Biochemist: The site on this YgiT-type zinc finger domain-containing protein from bacteria puts a strand's polar backbone beside a largely nonpolar helix face. How does a minibinder satisfy both?

The target is: MSNNKTKYDYGKCHVCGEQMEERQIKQDFWLKGSLVVIEGVPAGVCPQCGEKVVRAEVGRQLATLVGNVKRARKARTISVPVLRYAKEVA

The starting binder is: NPTYPYEVSDKPFELLVLREALRLVEEAKKLKVGESVTYLFRSKKGHRARVIFRRLSKKTLMMNLYFSSGDRFNILFDNVQ

Computed backbone of the complex, before any changes:
């Protein structure tokens, strides 16, 4: 039985009114043509429409992490294919 | 509430908007329950964002960031006064 303070009530989705569920999400940011992906971000997610919300502390931490990404030399990287729609459907 | 176009760098636009929106929280805390305020952001290259604060209750404030790219980012503040 969990009794820790990390169980946060995100409340109702502001778009559709459904109860939000806590999940971990991936949050990405574009920085000067580079994509930065932050995994394991705790968020409230609407099961109906997919709207996502983070707590204020998390939002501040994300801004700090993204602002310091150049110093994160140990970050894992991934290769992502980039396709151009016109070439693929022409 | 005044809704000025805030001009920020176009790179990294979303981060800079988020940082400025976080600074605006103190003004948004003055909203009464049920009130909202909108701030508009742009860059010289035409990036745009809307930041909406909504006072949901005596203790909670919602911030919604909508980017012209289609990206969205939402933050819930609790224990606001």
């Amino acid at each position: 039985m969990s009794n820790n303070k990390t169980k946060y009530d995100y409340g109702k989705c502001h778009v559709c009114g459904e109860q939000m569920e806590e999940r971990q999400i991936k949050q990405d940011f574009w920085l000067k043509g580079s994509l930065v992906v932050i995994e394991g971000v705790p968020a409230g997610v609407c099961p109906q429409c997919g709207e996502k919300v983070v707590r204020a502390e998390v939002g501040r931490q994300l801004a700090t992490l993204v602002g310091n990404v150049k110093r994160a030399r140990k970050a894992r990287t991934i290769s992502v294919p980039v396709l151009r729609y016109a070439k693929e459907v022409a | 509430n005044p809704t000025y176009p805030y001009e920020v760098s176009d790179k990294p636009f979303e981060l800079l908007v988020l940082r400025e929106a976080l600074r605006l929280v103190e003004e948004a805390k003055k909203l009464k329950v049920g009130e909202s305020v909108t701030y508009l952001f742009r860059s010289k290259k035409g990036h745009r964002a809307r930041v909406i604060f909504r006072r949901l209750s005596k203790k909670t404030l919602m911030m919604n960031l909508y980017f012209s790219s289609g990206d969205r980012f939402n933050i819930l503040f609790d224990n606001v006064q």

Structural biologist: It begins with a strand paired to target Val54 and Ala56, and a helix lying against target Phe29, Leu31, Ala63 and Val66. All structures and binding changes here are computational predictions, not observations.

Biochemist: What does the first trial, binder leucine 15 to tyrosine, do?

Structural biologist: Predicted affinity is about the same, so leucine stays. On the binder helix, Leu15 touches target Leu31, Ala63 and Val66, whereas tyrosine meets Val66 and Gly67. Binder Glu14 picks up target Trp30, but binder Asn64 loses its hydrogen bond to target His14. Gains and losses may cancel.

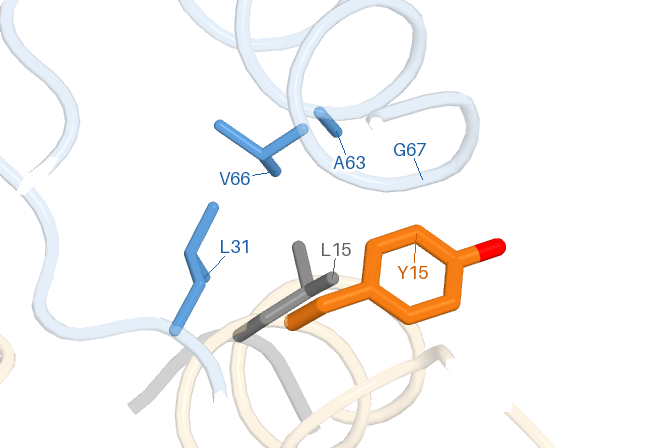
Binder leucine 15 (gray) to tyrosine (orange), with target Leu31, Ala63, Val66 and Gly67 in blue. Only one of the repeated predictions is pictured each time, with dashes for its possible hydrogen bonds; the text goes by what most predictions agree on, which may be fewer bonds.

Biochemist: And leucine 76 to asparagine, on the binder's pairing strand?

Structural biologist: The modelled interface deteriorates. Backbone hydrogen bonds to target Val54 and Ala56 survive, but the side chain leaves target Tyr8 and Tyr10 for Val53. A polar amide is probably a poor substitute for hydrocarbon beside those rings.

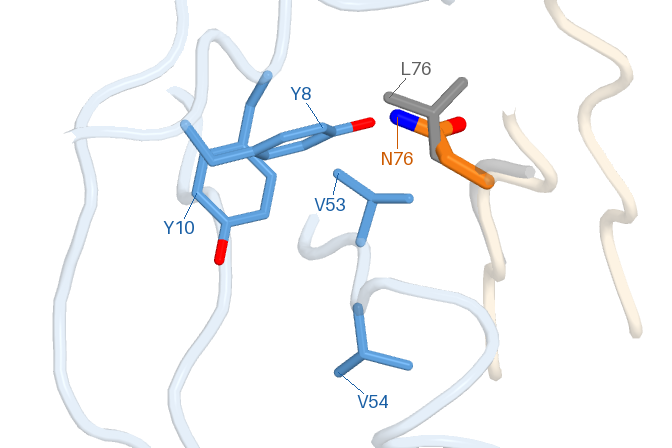
Binder leucine 76 to asparagine, with target Tyr8, Tyr10, Val53 and Val54.

Biochemist: What about binder phenylalanine 53 to isoleucine?

Structural biologist: That is computed to be favorable, giving a new best design so far. Neither side chain at this strand position keeps contact with the target, so the contacts don't explain the gain.

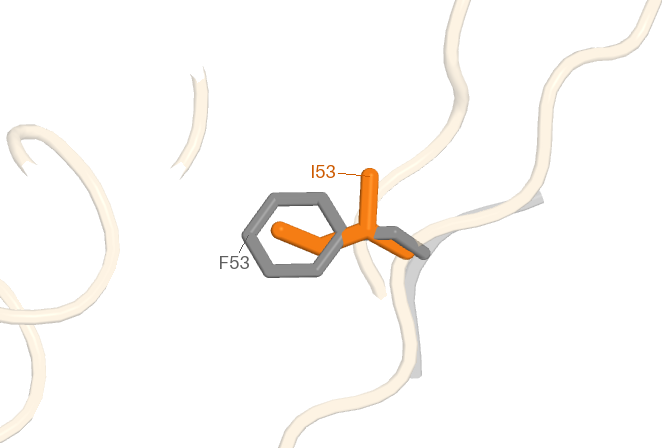
Binder phenylalanine 53 to isoleucine, with no target residue near enough to draw.

Biochemist: With Ile53 in place, how does binder aspartate 78 to glutamine fare?

Structural biologist: Predicted affinity is lower, and aspartate stays. Both residues lie against target Tyr8 and hydrogen-bond to it. Glutamine adds a bond to the backbone of target Asp9 but gives up the salt bridge to target Arg55, suggesting that negative charge helps at this end of the strand.

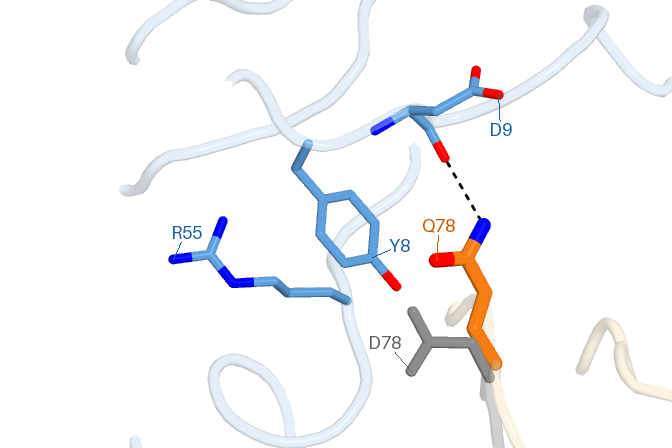
Binder aspartate 78 to glutamine, with target Tyr8, Asp9 and Arg55.

Biochemist: Suppose the binder takes tyrosine 6 to isoleucine and aspartate 71 to threonine together?

Structural biologist: The modelled interface improves, and both mutations carry forward. Loop position 6 has no lasting target contact either way. On the pairing strand, Thr71 hydrogen-bonds to target Asp28, where Asp71 had no steady partner, and binder Glu14 and Ser69 engage target Trp30. Replacing a carboxylate near another carboxylate may relieve repulsion, but neither mutation is tested alone, so the credit can't be assigned.

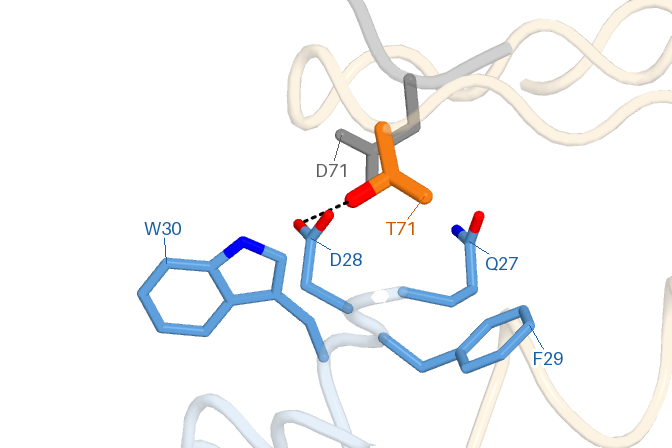
Binder aspartate 71 to threonine, with target Gln27, Asp28, Phe29 and Trp30.

Biochemist: What does binder leucine 15 to tyrosine do in this background?

Structural biologist: The design is more likely to bind, by the model, and becomes the best design so far. Leucine here touches target Ala63 and Gly67; tyrosine keeps both and adds Val66. In the preceding binder loop, Ser9 and Lys11 gain hydrogen bonds to target Lys32 and Gly67, and Pro12 meets target Val69. Some contacts go, including binder Leu18 with target Phe29. Since this mutation was neutral earlier, its value seems to depend on how the surrounding sequence seats the helix and loop.

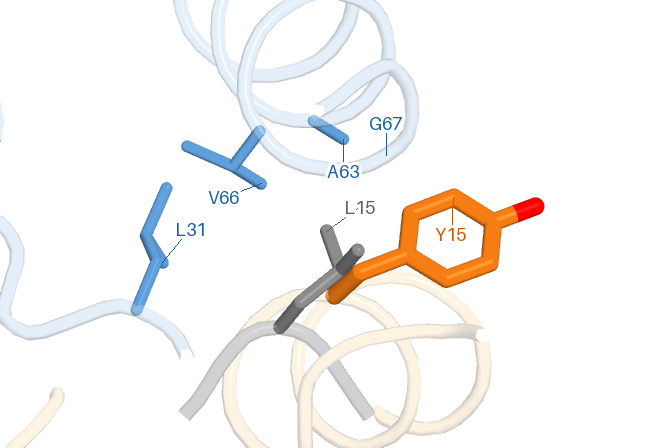
Binder leucine 15 to tyrosine, with target Leu31, Ala63, Val66 and Gly67.

Biochemist: And binder aspartate 78 to glutamate?

Structural biologist: Predicted affinity hardly moves, so aspartate remains. Either acid rests on target Tyr8 and hydrogen-bonds to it. Taken with glutamine, this suggests that charge matters more than length, although neither acid shows a salt bridge to target Arg55 in this background.

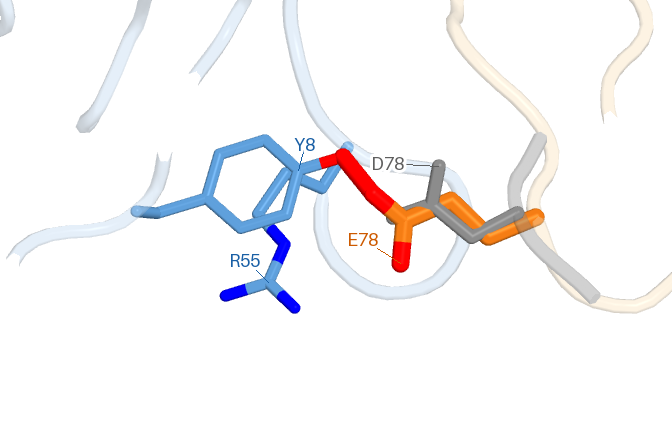
Binder aspartate 78 to glutamate, with target Tyr8 and Arg55.

Biochemist: What comes of binder glutamate 14 to phenylalanine with arginine 72 to isoleucine?

Structural biologist: The pair is computed to be strongly unfavorable. On the helix, Glu14 touches target Leu31, while phenylalanine also reaches Phe29 and Val66. However, binder Ser9 and Lys11 lose their hydrogen bonds, and Pro12 leaves target Leu31. On the strand, Ile72 gives up the salt bridge to target Glu51, and its backbone bonds to target Gln27. This trial alone cannot separate the two effects.

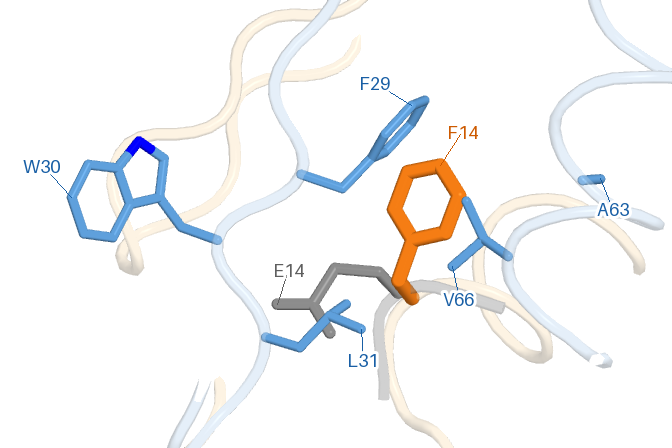
Binder glutamate 14 to phenylalanine, with target Phe29, Trp30, Leu31, Ala63 and Val66.

Biochemist: How about binder leucine 76 to tyrosine?

Structural biologist: It is computed to be about neutral, and leucine is kept. Tyrosine trades target Tyr10 for Val53 while preserving the backbone pairing. Unlike asparagine, it still touches target Tyr8, which may be why it is tolerated.

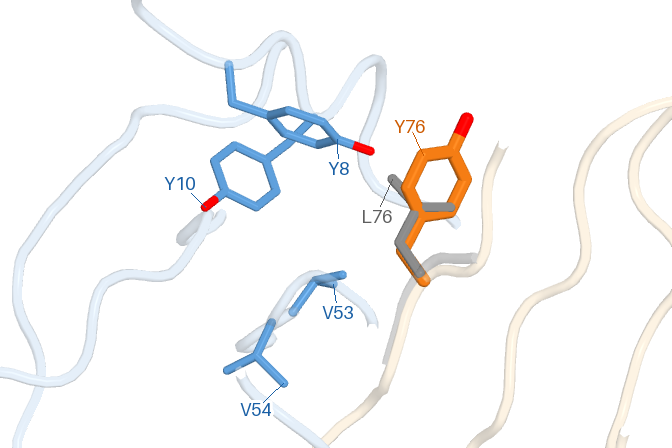
Binder leucine 76 to tyrosine, with target Tyr8, Tyr10, Val53 and Val54.

Biochemist: On the binder helix, what does leucine 18 to isoleucine change?

Structural biologist: The design is about as likely to bind, by the model, so Leu18 stays. Both isomers sit against target Ala63, presumably offering it a similar nonpolar surface.

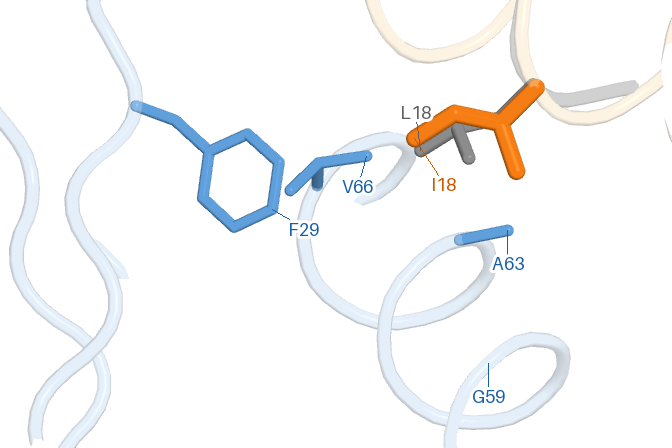
Binder leucine 18 to isoleucine, with target Phe29, Gly59, Ala63 and Val66.

Biochemist: And lysine 11 to tyrosine, in the binder loop?

Structural biologist: Predicted affinity is essentially unchanged, and the mutation is not kept. Lysine hydrogen-bonds to the backbone of target Gly67, whereas tyrosine only grazes target Lys32 and Gly67. That bond by itself appears dispensable.

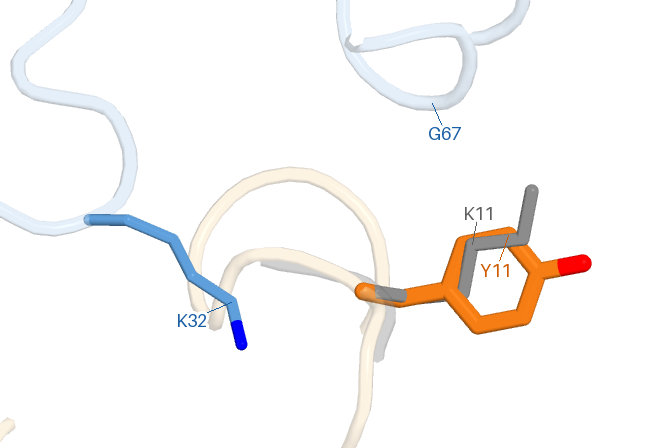
Binder lysine 11 to tyrosine, with target Lys32 and Gly67.

Biochemist: What happens with binder glutamate 14 to phenylalanine alone?

Structural biologist: The modelled interface deteriorates sharply, even with binder Arg72 intact. The ring contacts target Phe29 and Val66 in place of Leu31, and binder Ser9, Lys11 and Pro12 lose the same contacts as in the double mutation. My inference is that a hydrophobic residue here reaches into the nonpolar patch at the cost of displacing the loop.

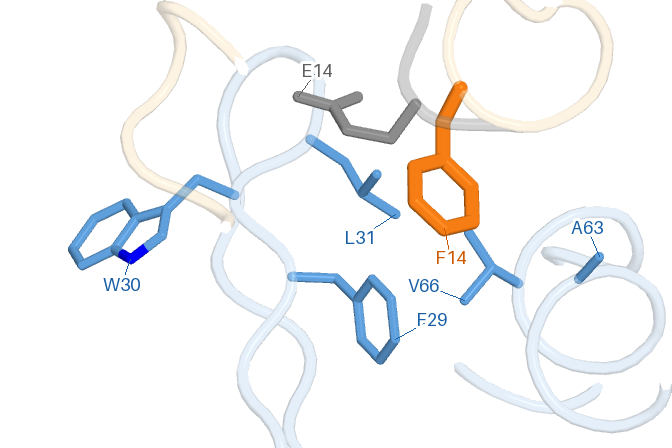
Binder glutamate 14 to phenylalanine, with target Phe29, Trp30, Leu31, Ala63 and Val66.

Biochemist: How does binder leucine 18 to tryptophan compare with the best design so far?

Structural biologist: It is less likely to bind, by the model. Leucine touches only target Ala63, while the indole also spreads over Phe29, Gly59, Leu62 and Val66. But binder Leu22 comes off target Arg60, and binder Thr71 loses its hydrogen bonds to target Asp28. The bulky ring may gain local packing by shifting other parts of the interface.

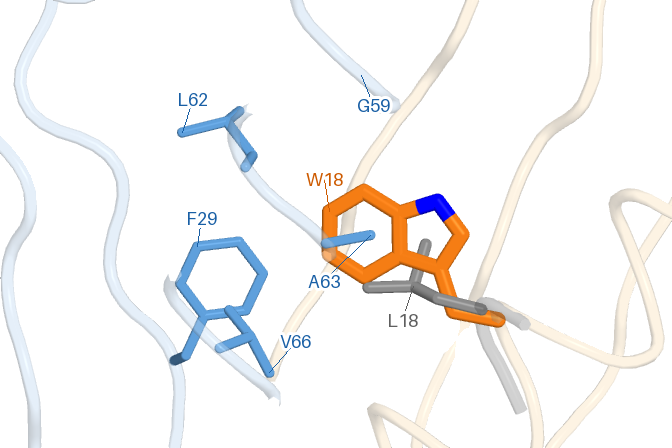
Binder leucine 18 to tryptophan, with target Phe29, Gly59, Leu62, Ala63 and Val66.

Biochemist: What about binder leucine 76 to valine?

Structural biologist: The modelled interface holds level, so leucine remains. Valine keeps the backbone pairing and the contact with target Tyr8, exchanging Tyr10 for Val53 and Arg55. Again, target Tyr8 looks more important than Tyr10.

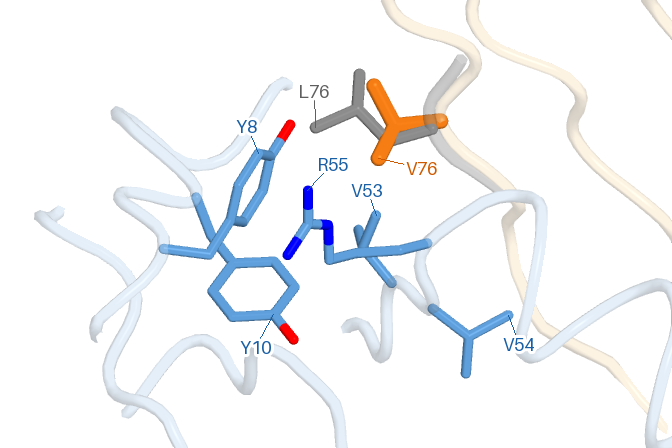
Binder leucine 76 to valine, with target Tyr8, Tyr10, Val53, Val54 and Arg55.

Biochemist: And binder asparagine 74 to phenylalanine together with isoleucine 75 to tyrosine?

Structural biologist: Predicted affinity is far lower. In the middle of the pairing strand, Asn74 hydrogen-bonds to target Glu51, pairs with the backbone of Lys52 and Val54, and touches His14 and Val53. Binder Ile75 rests on target Val54 and Ala56. The prediction cannot place the replacements reliably, so their contacts are unknown. Lost polar bonds or crowding by the rings could disrupt the pairing, but neither mutation can be singled out.

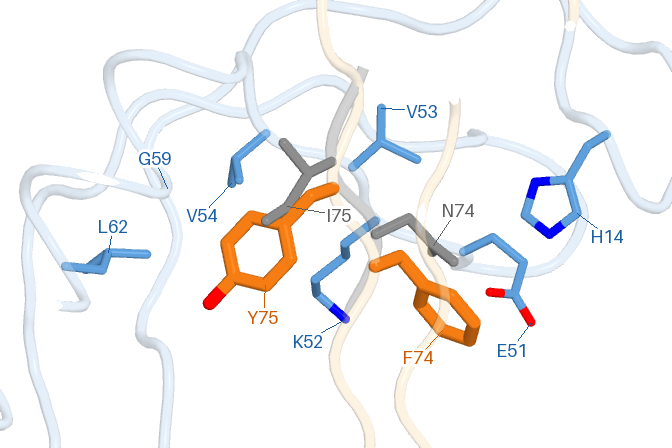
Binder asparagine 74 to phenylalanine and isoleucine 75 to tyrosine, with target His14, Glu51, Lys52, Val53, Val54, Gly59 and Leu62.

Biochemist: What of binder glutamate 14 to methionine plus phenylalanine 73 to alanine?

Structural biologist: Together they are computed to be unfavorable. Methionine keeps target Leu31 and adds Phe29 and Val66, while the binder loop loses the contacts it lost with Phe14. On the strand, Phe73 lies against target Gln27 and Phe29, but alanine scarcely reaches Gln27. Loop displacement, the missing ring or both could be responsible.

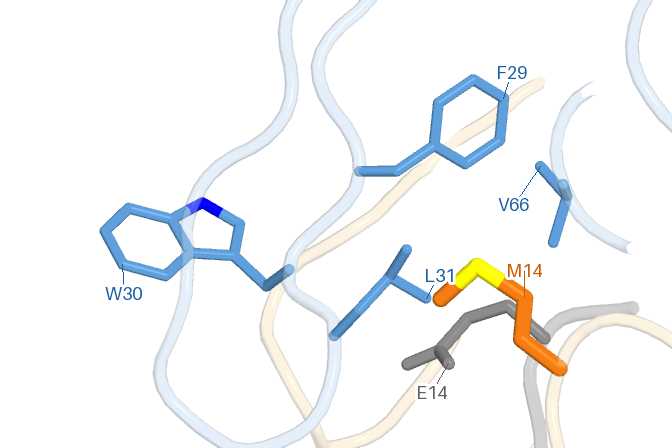
Binder glutamate 14 to methionine, with target Phe29, Trp30, Leu31 and Val66.

Biochemist: Which design ranks highest overall?

Structural biologist: The one combining tyrosine 6 to isoleucine, leucine 15 to tyrosine, phenylalanine 53 to isoleucine and aspartate 71 to threonine. Its predicted affinity is far higher than the starting binder's, and its interface is modelled with confidence.

Its sequence is: NPTYPIEVSDKPFEYLVLREALRLVEEAKKLKVGESVTYLFRSKKGHRARVIIRRLSKKTLMMNLYFSSGTRFNILFDNVQ

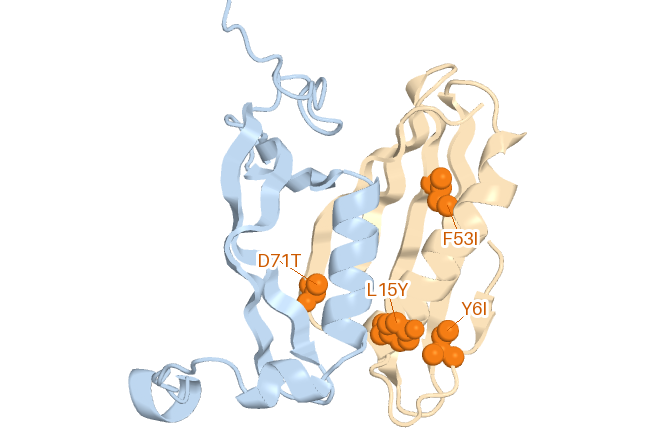
The whole final complex, with the target pale blue, the binder pale orange and side chains that differ from the start as orange spheres.

Biochemist: So what does this target want from a binder?

Structural biologist: The predictions favor a strand whose positions 74 and 76 pair with the backbone of target Lys52, Val54 and Ala56. Along it, the preferred design has Thr71 bonding to target Asp28, Phe73 against target Gln27 and Phe29, and Arg72 and Asn74 engaging target Glu51. Position 76 suits a side chain that packs against target Tyr8, whether leucine, valine or tyrosine, and position 78 suits an acid.

On the binder helix, they favor a medium aliphatic residue at 18 against target Ala63, and Tyr15 against target Ala63, Val66 and Gly67 once the other retained mutations are present. They also favor keeping binder Glu14, with the preceding loop lying on the target. The binder changes to avoid are phenylalanine at 14, tryptophan at 18, asparagine at 76, glutamine at 78, paired aromatics at 74 and 75, and Met14 combined with Ala73. In these models, extra hydrophobic contact tends not to pay when it unseats the neighboring loop or strand.